The target is a DUF7793 domain-containing protein from Myxococcota.

Target sequence: MSESFIPRDARGVIDTRTERLWLHPDGYVIAEVKPGLVADLDDAIVNVEAVATLAAGKPRPLLLDMRAHASSATRECRDYYAGSEAQRVNLAAAMLVRSNVSRVIGNFFLGLNKTRFPFRMFADVDEAIAWLRTFITEDPADRP

Starting antibody Fv, numbered sequentially along each chain: VH: EVTLKESGPALVKPTQTLTLTCTFSGFSLDDGDMGVGWIRQPPGKALEWLANIYSNDSKRYNPSLKNRLTISKDTSKNQVVLTMTNMDPVDTATYYCARGPLGIFDVWGQGTMVTVSS VL: DIQMTQSPSSLSASVGDRVTITCLASEDISKFLAWYQQKPGKAPKLLIYAADDLQSGVPSRFSGSGSGTDYTLTISSLQPEDFATYYCQQYDDEPYTFGGGTKVEIK

Structure prediction before any mutation:
Amino acid sequence: MSESFIPRDARGVIDTRTERLWLHPDGYVIAEVKPGLVADLDDAIVNVEAVATLAAGKPRPLLLDMRAHASSATRECRDYYAGSEAQRVNLAAAMLVRSNVSRVIGNFFLGLNKTRFPFRMFADVDEAIAWLRTFITEDPADRP
Amino acid sequence: EVTLKESGPALVKPTQTLTLTCTFSGFSLDDGDMGVGWIRQPPGKALEWLANIYSNDSKRYNPSLKNRLTISKDTSKNQVVLTMTNMDPVDTATYYCARGPLGIFDVWGQGTMVTVSS
Amino acid sequence: DIQMTQSPSSLSASVGDRVTITCLASEDISKFLAWYQQKPGKAPKLLIYAADDLQSGVPSRFSGSGSGTDYTLTISSLQPEDFATYYCQQYDDEPYTFGGGTKVEIK
């Protein structure tokens, strides 16, 4: 059974056409990508604004859960995520993928490494979260 | 060994619907990031992408043909089916099915020639 | 739609020659470009993806290069089995589009 990072009774969940987003108590944003959809530019704009809303005025680390995603986003969508609007809201991003990702898909997501913020792919959940936590300060204001 | 093989009619009359089946072996389309797609090549001409279907049932179509194409899969039979409506003589081509991630194709079937004429 | 223009459309070469084939995209495709080889009566075969990554089992005399809109396939020393038609294909944006092909013939 696929495990969601977002509790069933969570408050403040933002639900977009392509994602479910939530601010984790440790201060990073979770974006769970919905299966069976291909994101376009309008989706990217909506999702970045959802992150901005959850971030509450400062950039935060992002856990992007792509384990259910099996197809690509449109080019305009990918370009938007690599641009300045995503930089404004993301301190870093960890992309969580299935462990059987092919070399072609890995090379495709390396093109996304042209983001204007630290960006890494992970197959291991604990490694992804540990890496994201290196961007969280011990300032109480960064922890809800 | 990964193989794909196209099957369907060699001759179709104008306005009829073409149904092509791709039967594959050596991989599964029920998990992972692989897709199966259809590409056609008119005699002596360039290749044209038609449609892709992925393990998560995501379906992508060439916009120039989207109203005429339907792609589906039966993962228990290792088959992908393409349906193309309202065939016209300009649709005469060799039709290939092929496997690959994203929009590339790393293993191809041998192709099947479809002629559209009265 | 992203247009892919190959040049030349055909060329004649001898075994041992260095051959270069050019593919020009109508817009920046960020190295999301593949090269295929097709022999008469056969299906295409993937040679290169990501502009410069060699597919498994493809001889090292094949190489790719380029970025942005300009891409090149090079065969460093042409072999008898390399006489074929070569196609580039972009996979940056749908529809995925192919070049018109370059036929490599024996001189």

Every structure and binding outcome here comes from prediction, and none has been measured.

## Variant 1: light-chain Phe32

Problem: Is there any binding penalty from changing light-chain Phe32 to Met?

Solution: Yes, a penalty is predicted. In the starting design, this CDR-L1 ring rests against target Phe108. Methionine is also hydrophobic, but it is flexible and lacks the flat face that probably suits an aromatic partner. The variant cannot be placed reliably on the target, and the starting design remains the current lead.

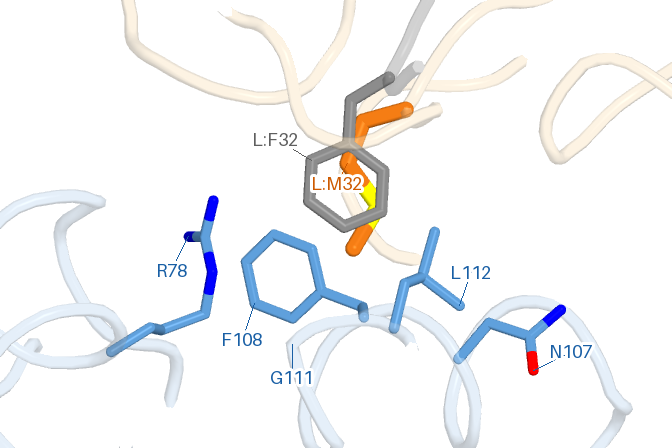
Light-chain Phe32 (gray) to Met (orange), with target residues including Arg78, Asn107 and Phe108 in blue. Each close-up shows one of several predicted models, with close polar atoms joined by dashes; the text counts only contacts that most of the models share.

## Variant 2: heavy-chain Arg60

Problem: Would heavy-chain Arg60 to Val make the binder better?

Solution: Probably not; it looks far worse in the prediction. This CDR-H2 arginine lies against target Val38. One valine might seem a natural partner for another, but arginine is much longer, and its reach may be what matters. With no dependable model of the new complex, that remains an inference.

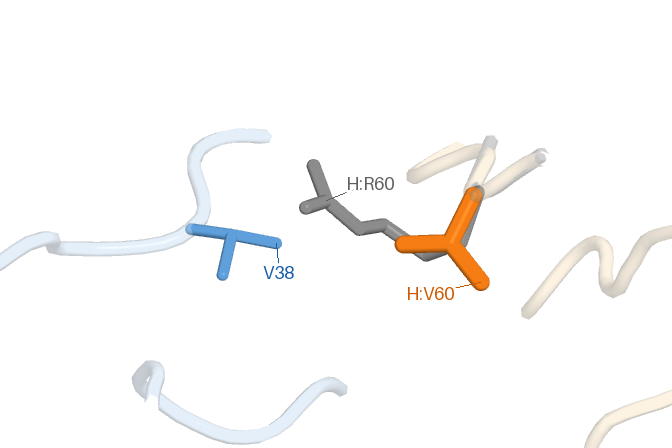
Heavy-chain Arg60 to Val, overlaid on the earlier pose beside target Val38.

## Variant 3: heavy-chain Asp33 and light-chain Asp28

Problem: With heavy-chain Asp33 to Thr and light-chain Asp28 to Gly, does the binder become less sticky toward the target?

Solution: Yes, it is predicted to be less sticky. In the current lead, heavy-chain Asp33 in CDR-H1 touches target Ile105, while light-chain Asp28 in CDR-L1 makes a backbone hydrogen bond to target Arg75. Glycine could keep such a bond in principle, but may loosen the loop. The new contacts are uncertain, and neither substitution can be blamed alone.

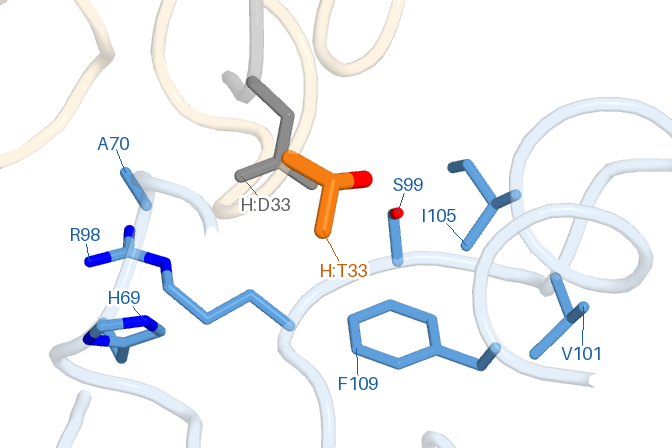
Heavy-chain Asp33 to Thr, with target residues including Ala70, Arg98 and Ile105.

## Variant 4: heavy-chain Ser58 and light-chain Asp92

Problem: Does the variant with heavy-chain Ser58 to Glu and light-chain Asp92 to Glu lose affinity?

Solution: Yes, much of the predicted affinity is lost. Heavy-chain Ser58 in CDR-H2 only grazes target Val38 and Ser71, whereas light-chain Asp92 in CDR-L3 forms salt bridges with target Arg75 and Arg78. Either longer side chain could fit poorly, but no clear binding arrangement emerges to show which.

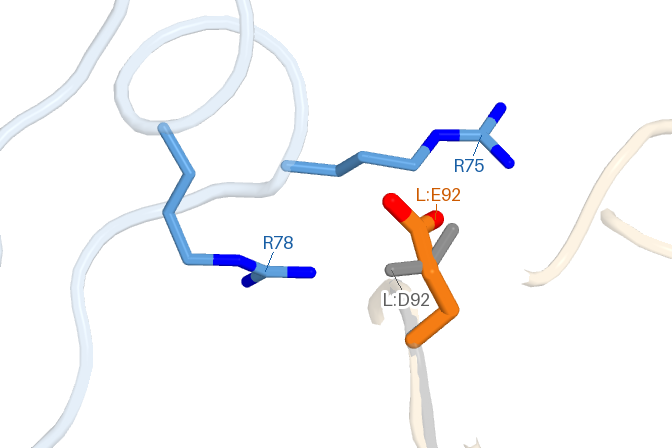
Light-chain Asp92 to Glu, overlaid on the earlier pose with target Arg75 and Arg78.

## Variant 5: heavy-chain Asp33

Problem: Heavy-chain Asp33 to Lys: keep or toss, binding-wise?

Solution: Toss; predicted binding worsens sharply. A short acid lying against target Ile105 becomes a long base, and the complex is no longer modelled with confidence. Crowding, or repulsion from nearby target Arg98, could be responsible. A preference for aspartate would also fit variant 3, although that result involves a second substitution.

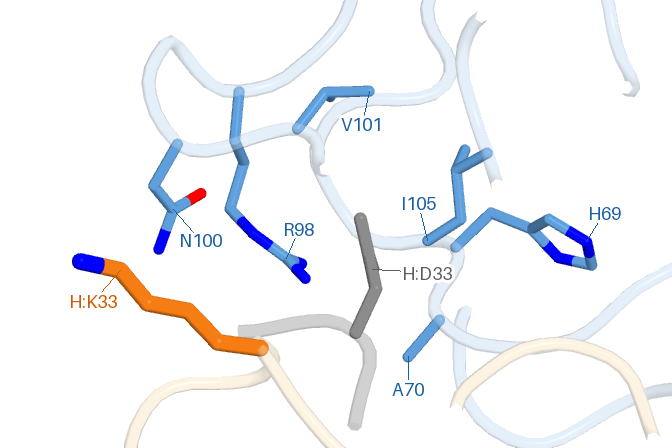
Heavy-chain Asp33 to Lys, overlaid on the earlier pose with target His69, Arg98 and Ile105.

## Variant 6: light-chain Asp92

Problem: Is there any binding penalty from light-chain Asp92 to Glu on its own?

Solution: Yes, the prediction shows a penalty. Besides bridging both target arginines, the aspartate presses against Arg75 and makes a backbone hydrogen bond to Arg78. Glutamate keeps the charge but adds a methylene group, so geometry probably matters, though its contacts are unresolved. The steeper fall in variant 4 suggests that heavy-chain Ser58 to Glu adds a cost there.

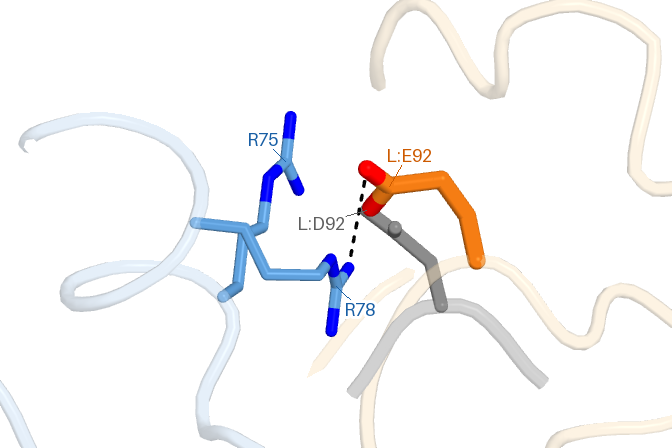
Light-chain Asp92 to Glu, with target Arg75 and Arg78.

## Variant 7: light-chain Asp92 and Asp93

Problem: Would light-chain Asp92 to Glu together with light-chain Asp93 to Ser make the binder better?

Solution: Probably not; predicted binding looks far worse, with no trustworthy placement on the target. Light-chain Asp93 leans on target Arg75 but also sits near target Glu76, so removing its charge might seem helpful. Yet the pair fares worse than the glutamate alone, suggesting that this aspartate contributes more than the repulsion costs.

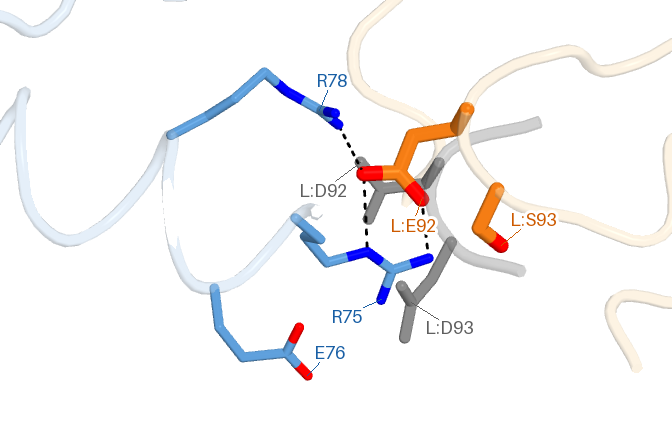
Light-chain Asp92 to Glu and Asp93 to Ser, with target Arg75, Glu76 and Arg78.

## Variant 8: light-chain Phe32 and Asp93

Problem: With light-chain Phe32 to Ile and light-chain Asp93 to Ser, does the binder become less sticky?

Solution: Yes, it is expected to be less sticky. Isoleucine still meets target Phe108, and light-chain Ala50 gains a contact with target Asn107. Serine, however, gives up the hold on target Arg75 and finds no lasting partner. That loss, the missing aromatic ring, or both may explain the decline.

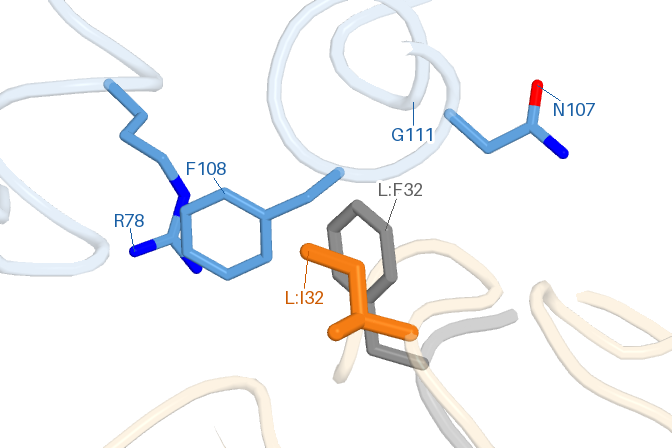
Light-chain Phe32 to Ile, with target Arg78, Asn107, Phe108 and Gly111.

## Variant 9: heavy-chain Asn56

Problem: Does the heavy-chain Asn56 to Asp variant lose affinity for the target?

Solution: No, it gains a great deal of predicted affinity. The asparagine in CDR-H2 only brushes the target loops at Gly36 and Ala68 through Ser71. Aspartate settles against target Pro35, His69 and Ala70, and hydrogen-bonds to His69 and the backbones of Gly36 and Ala70. Its own backbone also bonds with that of target Gly36.

The two side chains are nearly the same size, so the likely difference is chemical: a carboxylate accepts hydrogen bonds at both oxygens, which suits a site offering backbone NH groups. This variant becomes the current lead.

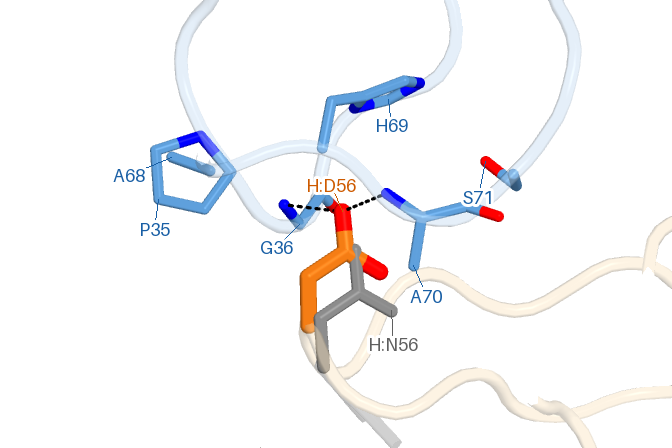
Heavy-chain Asn56 to Asp, with target residues including Pro35, Gly36, His69 and Ala70.

## Variant 10: heavy-chain Tyr54

Problem: Heavy-chain Tyr54 to Arg: keep or toss?

Solution: Toss; computed binding worsens greatly. This CDR-H2 tyrosine covers target Ala70 and Ser71, on a loop that heavy-chain Asp56 also grips. A broad ring probably suits these small, uncharged residues better than a flexible cation does. Where the arginine would sit is unresolved.

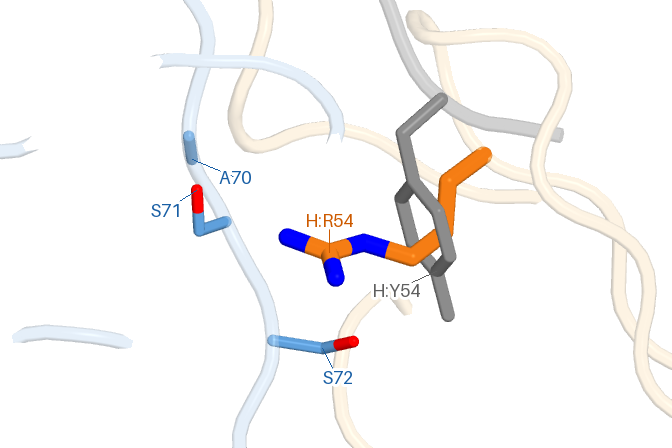
Heavy-chain Tyr54 to Arg, with target Ala70, Ser71 and Ser72.

## Variant 11: heavy-chain Asp56 and Leu102

Problem: Is there any binding penalty from heavy-chain Asp56 to Asn combined with heavy-chain Leu102 to Phe?

Solution: Yes, a large one is predicted. Asparagine touches only target Gly36, without the aspartate's hydrogen bonds. In CDR-H3, leucine meets target Val104, Ile105 and Phe108, while phenylalanine keeps Ile105 and shifts to Ser71, Ser72 and Phe109.

Heavy-chain Gly32 and Asp33 lose hydrogen bonds to target Arg98 and Ser102, respectively, and target Ala70 trades heavy-chain Tyr54 for heavy-chain Asp33. Undoing variant 9 could account for the fall by itself, so the phenylalanine's effect is unknown.

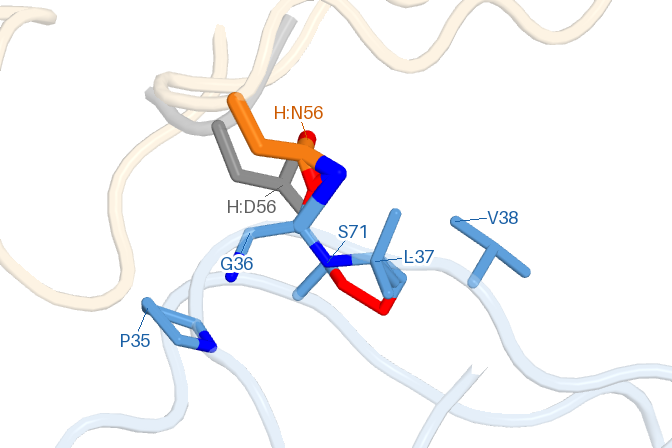
Heavy-chain Asp56 to Asn, with the old binder overlaid on the new pose near target Pro35, Gly36 and Ser71.

## Variant 12: heavy-chain Asp31

Problem: Would heavy-chain Asp31 to Lys make the binder better?

Solution: Probably not; predicted binding looks about the same, and the current lead stands. Neither side chain holds a steady contact with the target from this CDR-H1 position. The same charge reversal is costly at heavy-chain Asp33, plausibly because that residue does touch the target.

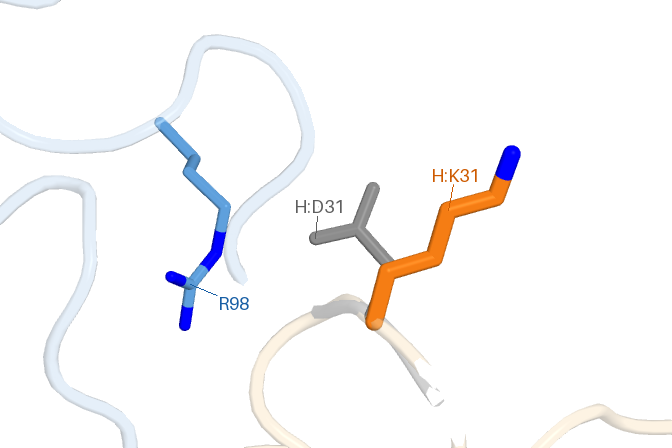
Heavy-chain Asp31 to Lys, with target Arg98.

## Variant 13: light-chain Tyr91

Problem: With light-chain Tyr91 to Met, does the binder become less sticky?

Solution: Yes, it is modelled as less sticky. This CDR-L3 tyrosine rests on target Phe108, whereas methionine merely skims target Arg78. Light-chain Lys31 and Ala50 pick up contacts with target Leu112 and Phe108, but heavy-chain Gly32 lets go of target Arg98, and heavy-chain Asp33 of target Ser102 and Ile105. The ring may therefore help position both chains.

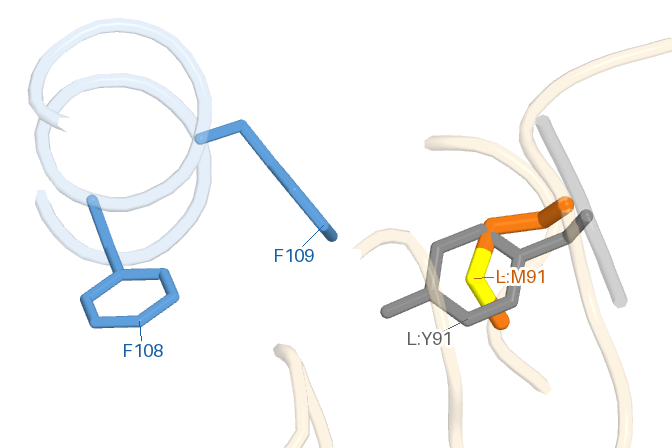
Light-chain Tyr91 to Met, with target Phe108 and Phe109.

## Variant 14: light-chain Asp92

Problem: Does the light-chain Asp92 to Ser variant lose affinity?

Solution: Yes, predicted affinity drops steeply, and no convincing complex emerges. Serine is small and polar, but cannot replace the salt bridges to target Arg75 and Arg78. Taken with the glutamate result, this suggests that the site needs both the charge and the length of aspartate.

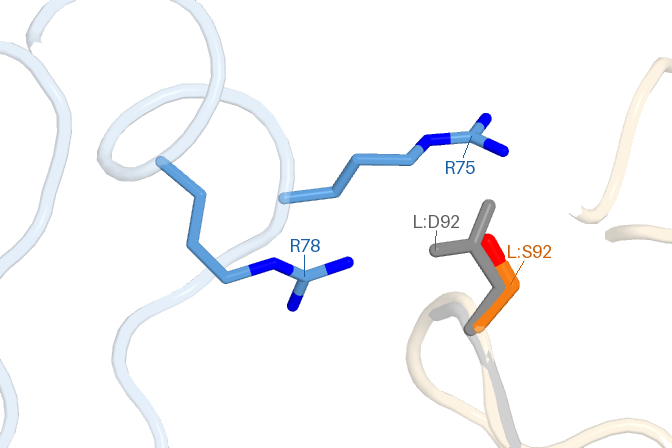
Light-chain Asp92 to Ser, overlaid on the earlier pose with target Arg75 and Arg78.

## Variant 15: light-chain Tyr49 and Asp53

Problem: Light-chain Tyr49 to Asp with light-chain Asp53 to Glu: keep or toss?

Solution: Keep; predicted binding improves. Beforehand, the framework tyrosine hydrogen-bonds to target Arg103 and lies against it and Val104, while the CDR-L2 aspartate hydrogen-bonds to target Asn107. Afterward, both new acids form salt bridges with target Arg103.

Heavy-chain Leu102 also gains a contact with target Ser72, while light-chain Ser30 loses its hydrogen bond to target Lys114 and light-chain Phe32 leaves target Gly111. The charge pairing probably outweighs these losses, though neither substitution can take sole credit. Both join heavy-chain Asp56 in the current lead.

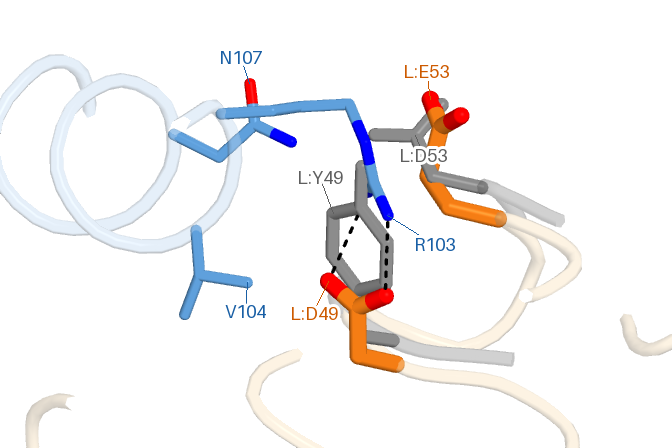
Light-chain Tyr49 to Asp and Asp53 to Glu, with target Arg103, Val104 and Asn107.

## Variant 16: heavy-chain Ser58 and Ile104

Problem: Is there any binding penalty from heavy-chain Ser58 to Thr and heavy-chain Ile104 to Asp?

Solution: Yes, a severe one is predicted. In the current lead, the serine touches target Gly36 and hydrogen-bonds to target Ser71, but threonine makes only glancing contact. The CDR-H3 isoleucine sits against target Val104, a nonpolar partner that aspartate scarcely reaches and probably suits poorly.

The salt bridge from light-chain Asp49 to target Arg103 also disappears, as do the contacts of heavy-chain Gly32 and Leu102 with target Arg98 and Ser72. Either substitution, or both, could be responsible.

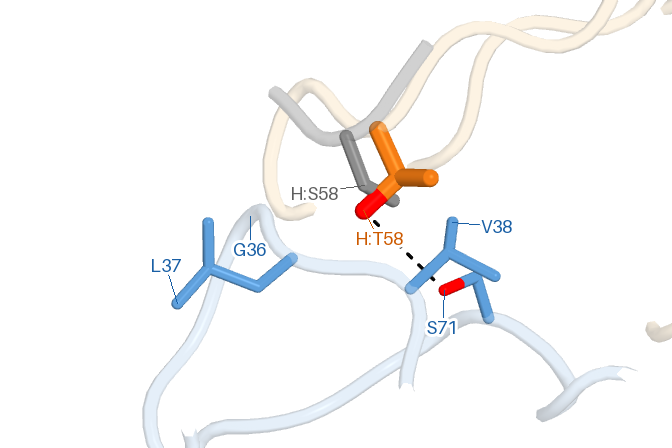
Heavy-chain Ser58 to Thr, with target Gly36, Leu37, Val38 and Ser71.

## Variant 17: heavy-chain Asp56 and light-chain Asp92

Problem: Would heavy-chain Asp56 to Phe and light-chain Asp92 to Gly make the binder better?

Solution: Probably not; the prediction looks far worse. Phenylalanine touches target Pro35 and Ala68 but makes none of the aspartate's hydrogen bonds. Glycine keeps the backbone bond to target Arg78 and loses both salt bridges. Heavy-chain Tyr54 also parts from target Ala70, and light-chain Tyr91 from target Phe108. Two polar anchors change together, so their shares of the loss cannot be separated.

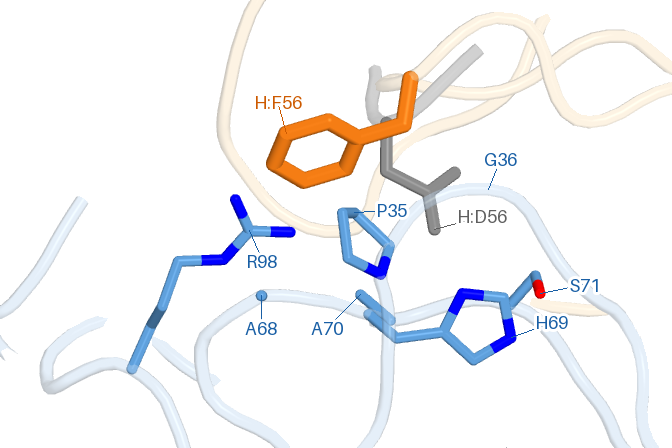
Heavy-chain Asp56 to Phe, with target residues including Pro35, Gly36, Ala68 and Ala70.

## What this target wants

The best design is variant 15, carrying heavy-chain Asn56 to Asp, light-chain Tyr49 to Asp and light-chain Asp53 to Glu. It is predicted to bind far better than the starting design, and its interface is modelled with moderate confidence.

Final sequence: VH: EVTLKESGPALVKPTQTLTLTCTFSGFSLDDGDMGVGWIRQPPGKALEWLANIYSDDSKRYNPSLKNRLTISKDTSKNQVVLTMTNMDPVDTATYYCARGPLGIFDVWGQGTMVTVSS VL: DIQMTQSPSSLSASVGDRVTITCLASEDISKFLAWYQQKPGKAPKLLIDAADELQSGVPSRFSGSGSGTDYTLTISSLQPEDFATYYCQQYDDEPYTFGGGTKVEIK

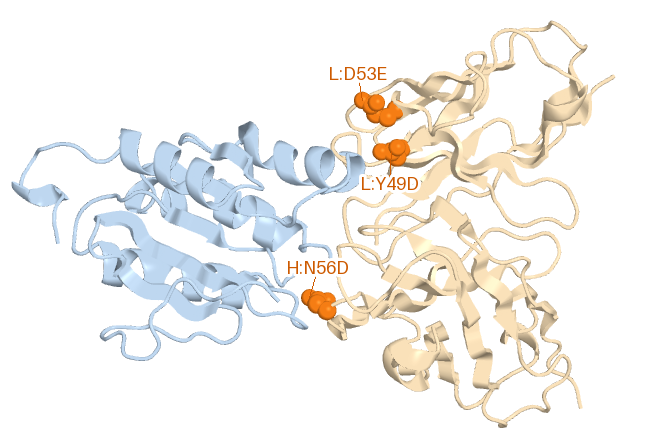
The final complex, with the target pale blue, the binder pale orange and the substituted side chains as orange spheres.

The predictions favor acids at three sites. Heavy-chain Asp56 hydrogen-bonds to the target loops at Gly36 and Ala70, light-chain Asp92 bridges target Arg75 and Arg78, and light-chain Asp49 and Glu53 together engage target Arg103. Light-chain Glu27, Asp28 and Asp93 add support around target Arg75.

They also favor nonpolar cover for the target helix bearing Val104, Ile105 and Phe108, supplied by heavy-chain Pro101, Leu102 and Ile104 and the rings of light-chain Phe32 and Tyr91. Elsewhere on the heavy chain, they support keeping aromatic Tyr54, long Arg60, short acidic Asp33 and, less certainly, small Ser58.

The changes to avoid, by these predictions, are lengthening or neutralizing light-chain Asp92, removing the carboxylate of heavy-chain Asp56, replacing the rings that meet target Phe108 with nonaromatic side chains, and putting long, basic side chains at heavy-chain positions 33 or 54.